# Reshaping a nanobody against a DUF4288 domain

A tryptophan on one strand of the target, a DUF4288 domain-containing protein from Pseudomonadota, was the landmark of this site. Phenylalanines and a tyrosine extended the aromatic surface, with an arginine and several acidic loop residues nearby.

Target sequence: MALVYVTDIEYQADIKVFAVNERYQADLCFFEVDRDYKANTEAKWFFEDKDYKATVKIYWVEHEYQADLKVFRVTQEHLAGWQKSHRLITRLGKYTY

Starting nanobody: QVQLVESGGGLVQAGGTLKLSCAASGSIDFILTRAWYRQAPGKQRELVASIRIRDNTNYADSVKGRFTISKDNAENTLYLRMNSLKPEDTAVYYCKALLLEGNRLETYWGQGTQVTVSS

Numbering runs sequentially along each chain rather than by an antibody scheme. All structures and binding changes came from a prediction model, and none was measured.

Initially, the binder's CDR1 set Phe30 against target Glu32, Phe47 and Arg73, Leu32 against Trp60, and Asp29 in a salt bridge with Arg73. CDR2 covered the target's Tyr5, Val6, Asp8 and Phe47, while CDR3 reached its Asn21, Phe72 and Arg73. Each variant was built on the baseline, the best design up to that point. Substitutions always refer to the binder.

## Glutamine, leucine, glycine and lysine in place of Thr33, Arg52, Arg54 and Glu106

According to the prediction, this variant bound far better than the starting design, and it became the baseline. Arg52 had formed a salt bridge with target Asp8 and hydrogen bonds to Tyr5 and the Val6 backbone; leucine simply packed against Val6 and Asp8. Glycine gave up Arg54's hold on target Phe46 and Phe47. Position 33 still only grazed target Asp8, and position 106 had no lasting contact.

Meanwhile, binder Phe30 reached the target's own Phe30, and binder Asn56 hydrogen-bonded to the target's Val6 backbone. Shedding long arginines may have let the nanobody seat better, though no substitution could be credited individually.

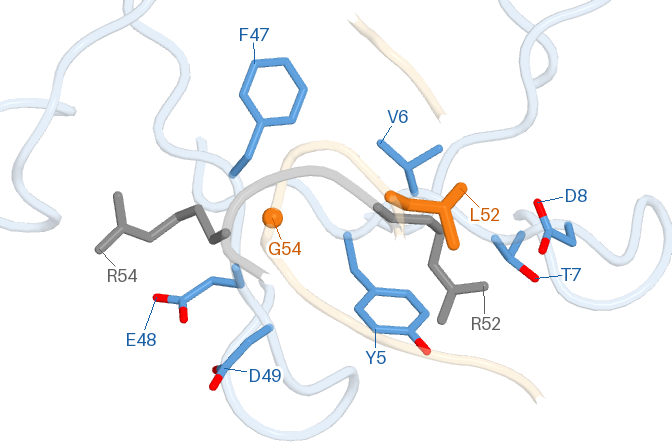
Leucine and glycine in place of Arg52 and Arg54 near target Val6, Asp8 and Phe47, with old side chains gray, new ones orange and target residues blue. In every panel, a dashed line is a polar contact in that particular model; a bond that most other predictions lack is treated as absent in the text.

## Methionine and isoleucine in place of Ile28 and Arg104

The computed call was better, and both substitutions were carried forward. Position 28 made no persistent contact either way. Isoleucine rested against target Asn21 as arginine had, so the contacts did not explain the gain.

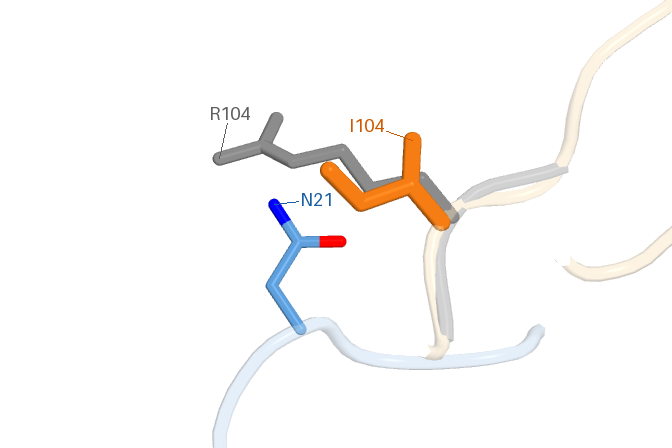
Isoleucine in place of Arg104, beside target Asn21.

## Lysine and phenylalanine in place of Asp29 and Asn103

When these were introduced, predicted binding declined sharply, and the model found no reliable placement. Lysine put a positive charge where aspartate had paired with target Arg73. Phenylalanine lacked the amide with which Asn103 could hydrogen-bond to that arginine's backbone. Either could have been responsible.

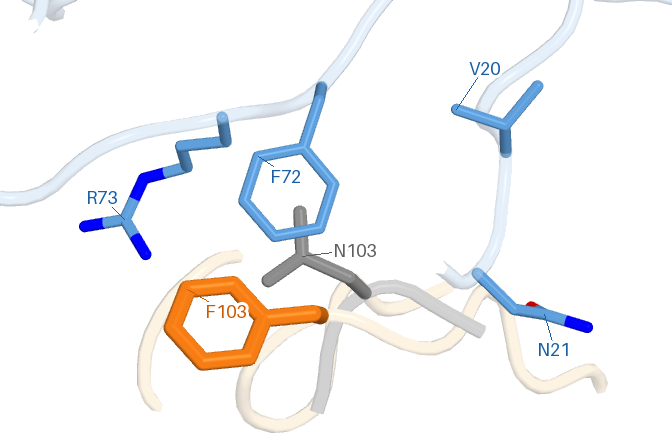
Phenylalanine in place of Asn103, near target Phe72 and Arg73.

## Tyrosine and tryptophan in place of Gly54 and Ile104

The model predicted far worse binding than the baseline's, with no dependable pose. Gly54 had skimmed target Phe47, Glu48 and Asp49, and Ile104 had leaned on Asn21. Large rings may have crowded either spot.

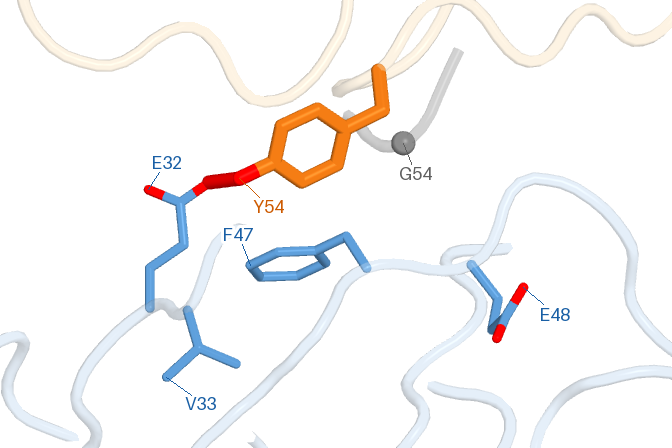
Tyrosine in place of Gly54, near target Phe47 and Glu48.

## Methionine, phenylalanine, threonine and serine in place of Ile53, Gly54, Leu100 and Asn103

The predicted verdict was far worse, and the docking became uncertain. Ile53 had packed on target Val6 and Phe47, while Leu100 and Asn103 had both met Arg73. With CDR2 and CDR3 altered together, including another ring at position 54, the cause could not be isolated.

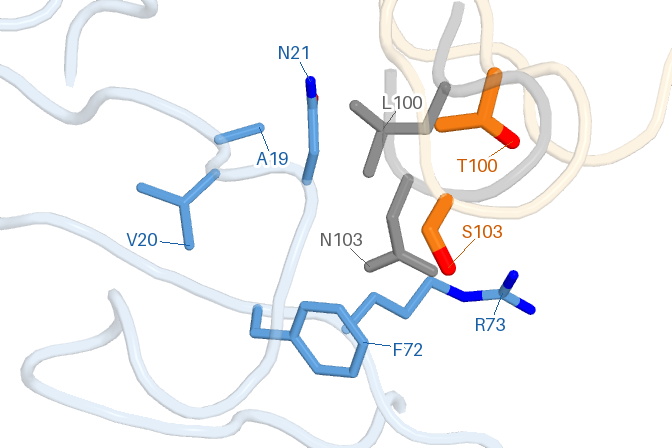
Threonine and serine in place of Leu100 and Asn103, laid onto the earlier design's pose near target Phe72 and Arg73.

## Tyrosine and phenylalanine in place of Phe30 and Leu100

With this pair, modelled binding fell steeply and no convincing complex emerged. Both original side chains had lain against target Arg73. A hydroxyl is costly to bury without a partner, and a ring needs more room than leucine, so either may have upset the fit.

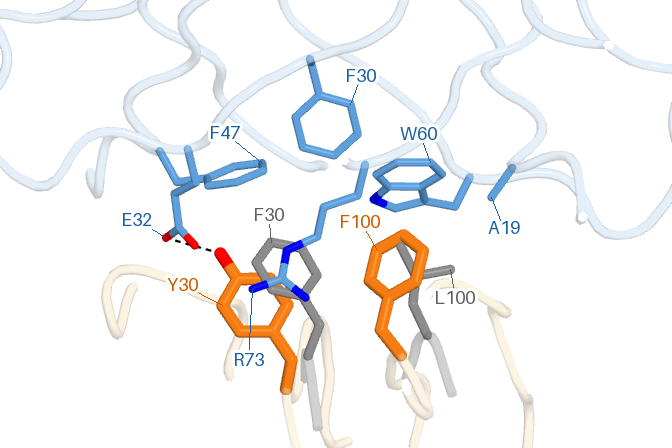
Tyrosine and phenylalanine in place of Phe30 and Leu100, near target Phe47, Trp60 and Arg73.

## Isoleucine in place of Leu32

This variant was predicted to bind better and became the baseline. Isoleucine kept leucine's contact with target Trp60, and binder Phe30 and Leu105 now joined it there. Moving the side chain's branch closer to the backbone apparently let a hydrophobic cluster close around the indole.

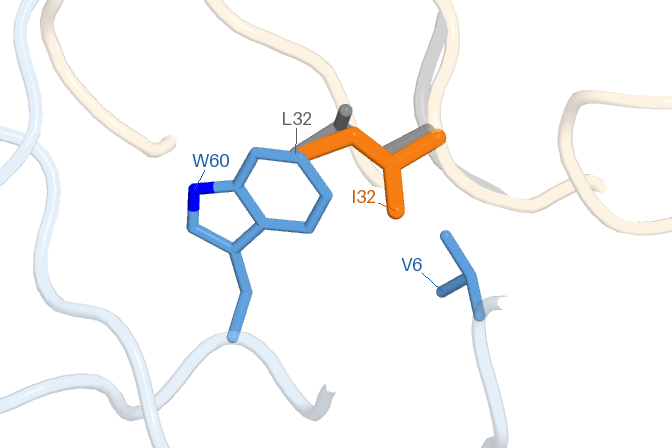
Isoleucine in place of Leu32, beside target Val6 and Trp60.

## Glutamate and histidine in place of Ile32 and Asn58

Here the computed call was far worse. Glutamate still touched target Trp60 and even hydrogen-bonded to it, while histidine reached target Ile9. The new bond probably could not repay putting a charge in a hydrophobic cluster, although the histidine may have contributed.

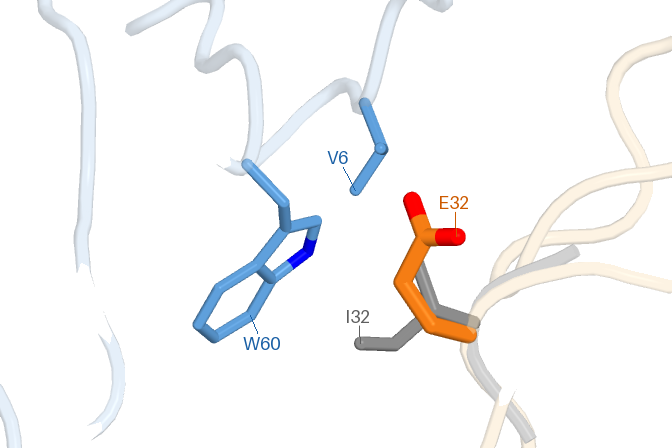
Glutamate in place of Ile32, beside target Val6 and Trp60.

## Arginine and proline in place of Asp29 and Leu52

When these went in, predicted binding dropped heavily and the pose became unreliable. Arginine would be expected to repel target Arg73, the aspartate's former partner. Proline could have distorted CDR2 where leucine had covered target Val6 and Asp8.

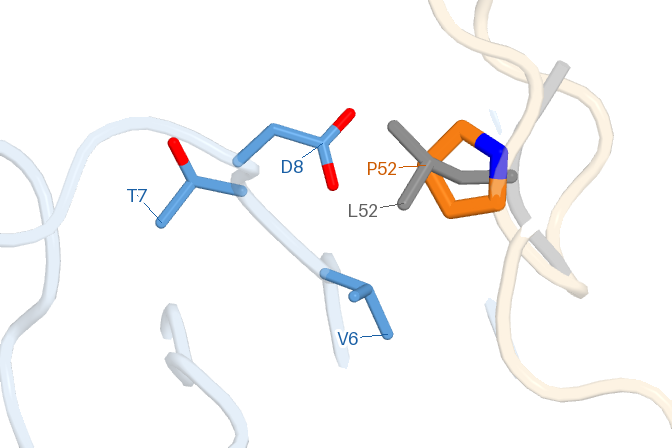
Proline in place of Leu52, near target Val6, Thr7 and Asp8.

## Leucine in place of Asn103

According to the model, this variant bound worse than the baseline. Leucine preserved the packing on target Phe72 but lost the hydrogen bond to the Arg73 backbone, and binder Phe30 slipped off target Trp60. Since the two side chains are similar in size, asparagine's polar amide seemed to be what mattered.

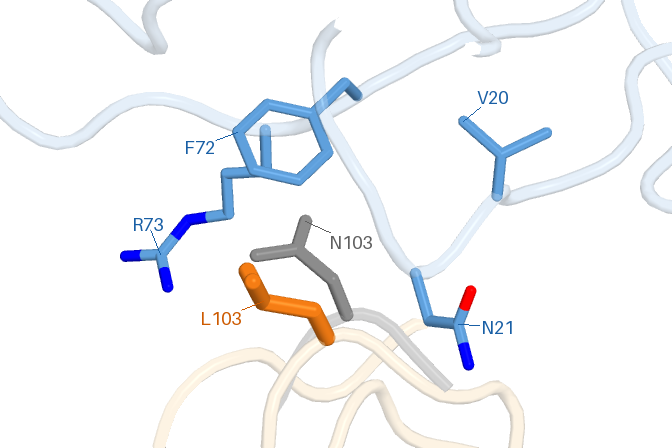
Leucine in place of Asn103, beside target Phe72 and Arg73.

## Tyrosine and glutamine in place of Asn56 and Ile104

The prediction came out far worse. Tyrosine stayed against target Tyr5 and Asp49 but lost the hydrogen bond to the Val6 backbone, and glutamine only brushed target Asn21. These modest changes did not fully account for so large a drop.

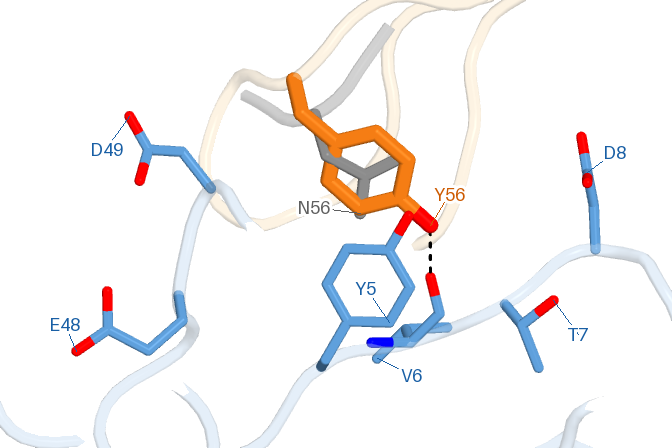
Tyrosine in place of Asn56, near target Tyr5, Val6 and Asp49.

## Asparagine and valine in place of Leu52 and Ile104

With these substitutions, predicted binding held roughly steady, and the baseline stayed. Asparagine exchanged leucine's packing for hydrogen bonds to target Asp8 and the Val6 backbone, and binder Leu47 and Asn58 also engaged Asp8. Valine scarcely reached target Asn21, and binder Phe30 left target Trp60. Gains and losses may have cancelled.

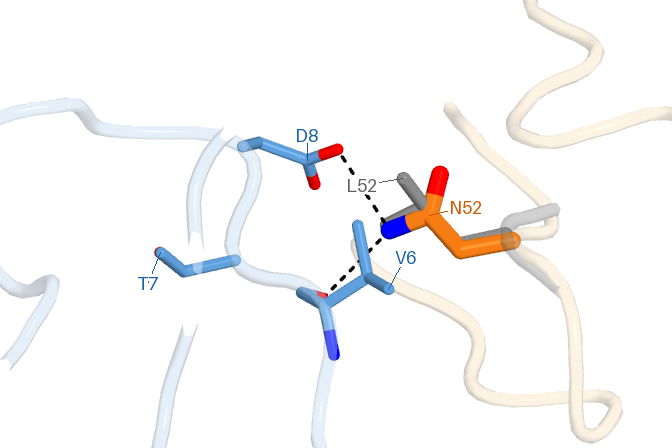
Asparagine in place of Leu52, beside target Val6 and Asp8.

## Serine and glutamate in place of Asn56 and Lys106

This variant was predicted to bind much like the baseline and was not kept. Serine retained the contacts with target Tyr5 and Asp49 without bonding to the Val6 backbone, suggesting that bond was dispensable. Position 106 stayed clear of the target with either charge.

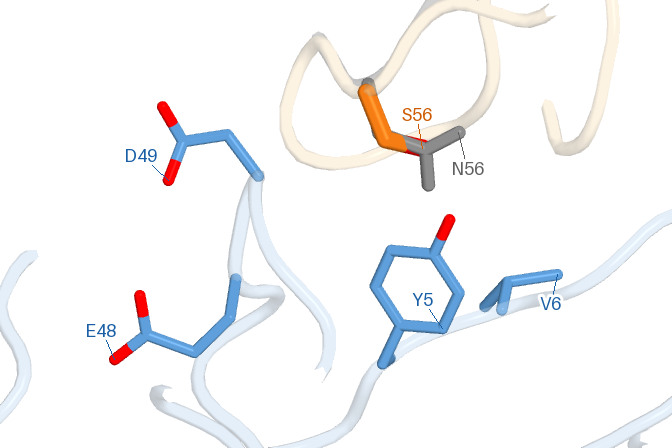
Serine in place of Asn56, near target Tyr5, Val6 and Asp49.

## Phenylalanine in place of Leu105

The modelled call was worse. The ring kept the contact with target Trp60 and added Glu62, and binder Leu100 reached target Ala19. However, binder Phe30 lost target Trp60 and binder Ile104 lost target Asn21. The extra bulk seemed to displace its neighbours.

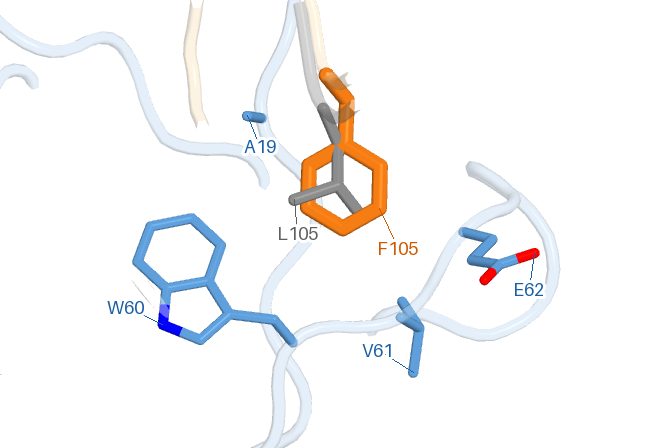
Phenylalanine in place of Leu105, beside target Trp60 and Glu62.

## Threonine in place of Phe30

When threonine was introduced, computed binding declined greatly. The phenyl ring had spanned target Phe30, Glu32, Phe47, Trp60 and Arg73; threonine offered only a hydrogen bond to Arg73. Binder Leu105 also came off target Trp60, suggesting that the ring had organized the surrounding cluster.

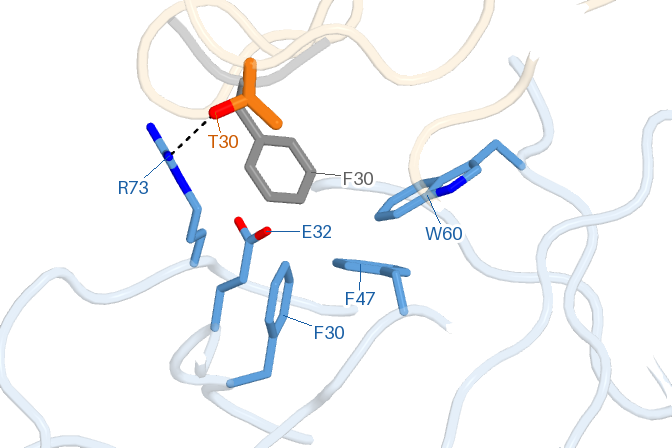
Threonine in place of binder Phe30, among target Phe30, Glu32, Phe47, Trp60 and Arg73.

## Methionine and valine in place of Ile32 and Asn103

The model expected far weaker binding and could not place this variant with confidence. Flexible methionine may have fitted target Trp60 less snugly than isoleucine, and valine's side chain could not hydrogen-bond to the target's Arg73 backbone.

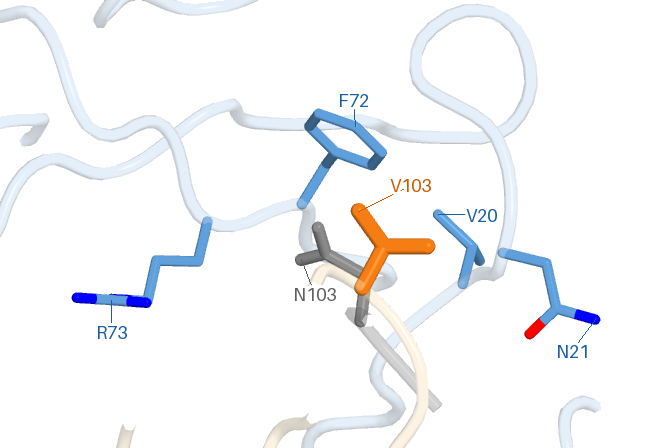
Valine in place of Asn103, near target Phe72 and Arg73.

## Histidine and isoleucine in place of Asn56 and Asn103

This pair was judged worse in the prediction. Histidine preserved Asn56's interactions and added packing on target Val6. Isoleucine touched target Asn21 and Phe72 but lost the bond to the Arg73 backbone, while binder Phe30 and Ile104 left target Trp60 and Asn21, respectively. The resemblance to leucine at position 103 pointed to that position as the likelier cause.

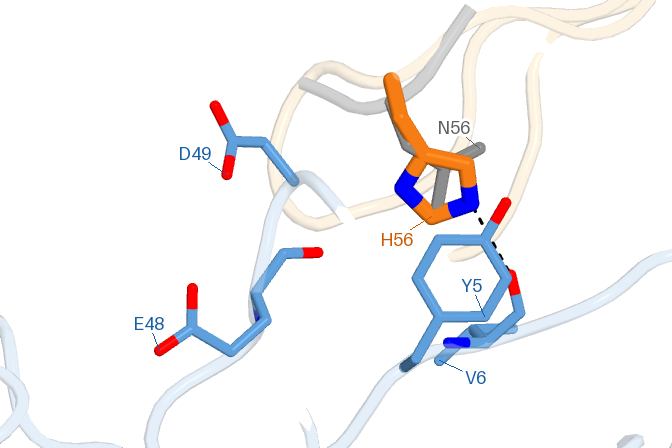
Histidine in place of Asn56, beside target Tyr5, Val6 and Asp49.

## Isoleucine and leucine in place of Gly54 and Asn56

With both introduced, predicted binding fell a long way, leaving no trustworthy pose. Both put hydrophobic groups near the target's acidic Glu48–Asp49 loop. Isoleucine may also have resisted a backbone shape that glycine allowed.

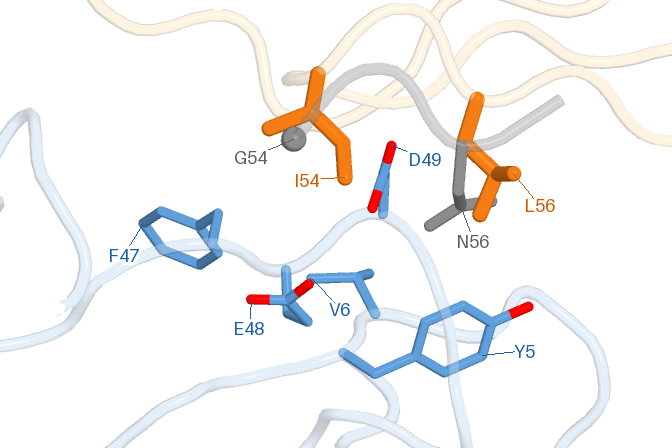
Isoleucine and leucine in place of Gly54 and Asn56, near target Tyr5, Phe47, Glu48 and Asp49.

## What this target wants from a binder

The best design overall carried Met28, Ile32, Gln33, Leu52, Gly54, Ile104 and Lys106. It was predicted to bind far better than the start, through a confidently modelled interface in which its Gln33 and Ser50 hydrogen-bonded to target Asp8.

Final nanobody: QVQLVESGGGLVQAGGTLKLSCAASGSMDFIIQRAWYRQAPGKQRELVASILIGDNTNYADSVKGRFTISKDNAENTLYLRMNSLKPEDTAVYYCKALLLEGNILKTYWGQGTQVTVSS

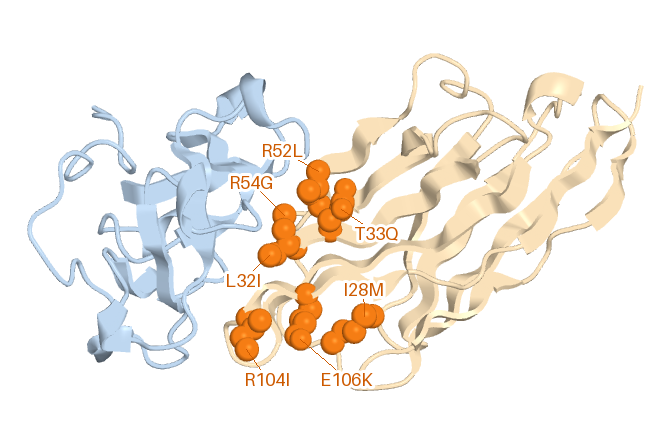
The whole final complex, with the target pale blue, the binder pale orange and side chains that differ from the start as orange spheres.

The predictions favored a closely fitted hydrophobic cluster around target Trp60: phenylalanine at binder position 30, isoleucine at 32 and leucine at 105. At target Arg73, they favored asparagine at binder position 103 for its backbone hydrogen bond. The best design also kept Asp29 and Leu100 there, though neither was tested alone.

CDR2 allowed some latitude, with leucine or asparagine at 52 and asparagine or serine at 56, alongside Ile53 packing on target Val6 and Phe47. Isoleucine or valine served at binder position 104.

The clearest things to avoid were threonine at binder position 30, a ring at 105 and a hydrophobic replacement at 103. Positive charge at 29, negative charge at 32 and bulk in place of Gly54 also accompanied large predicted losses, but only in combination with other substitutions.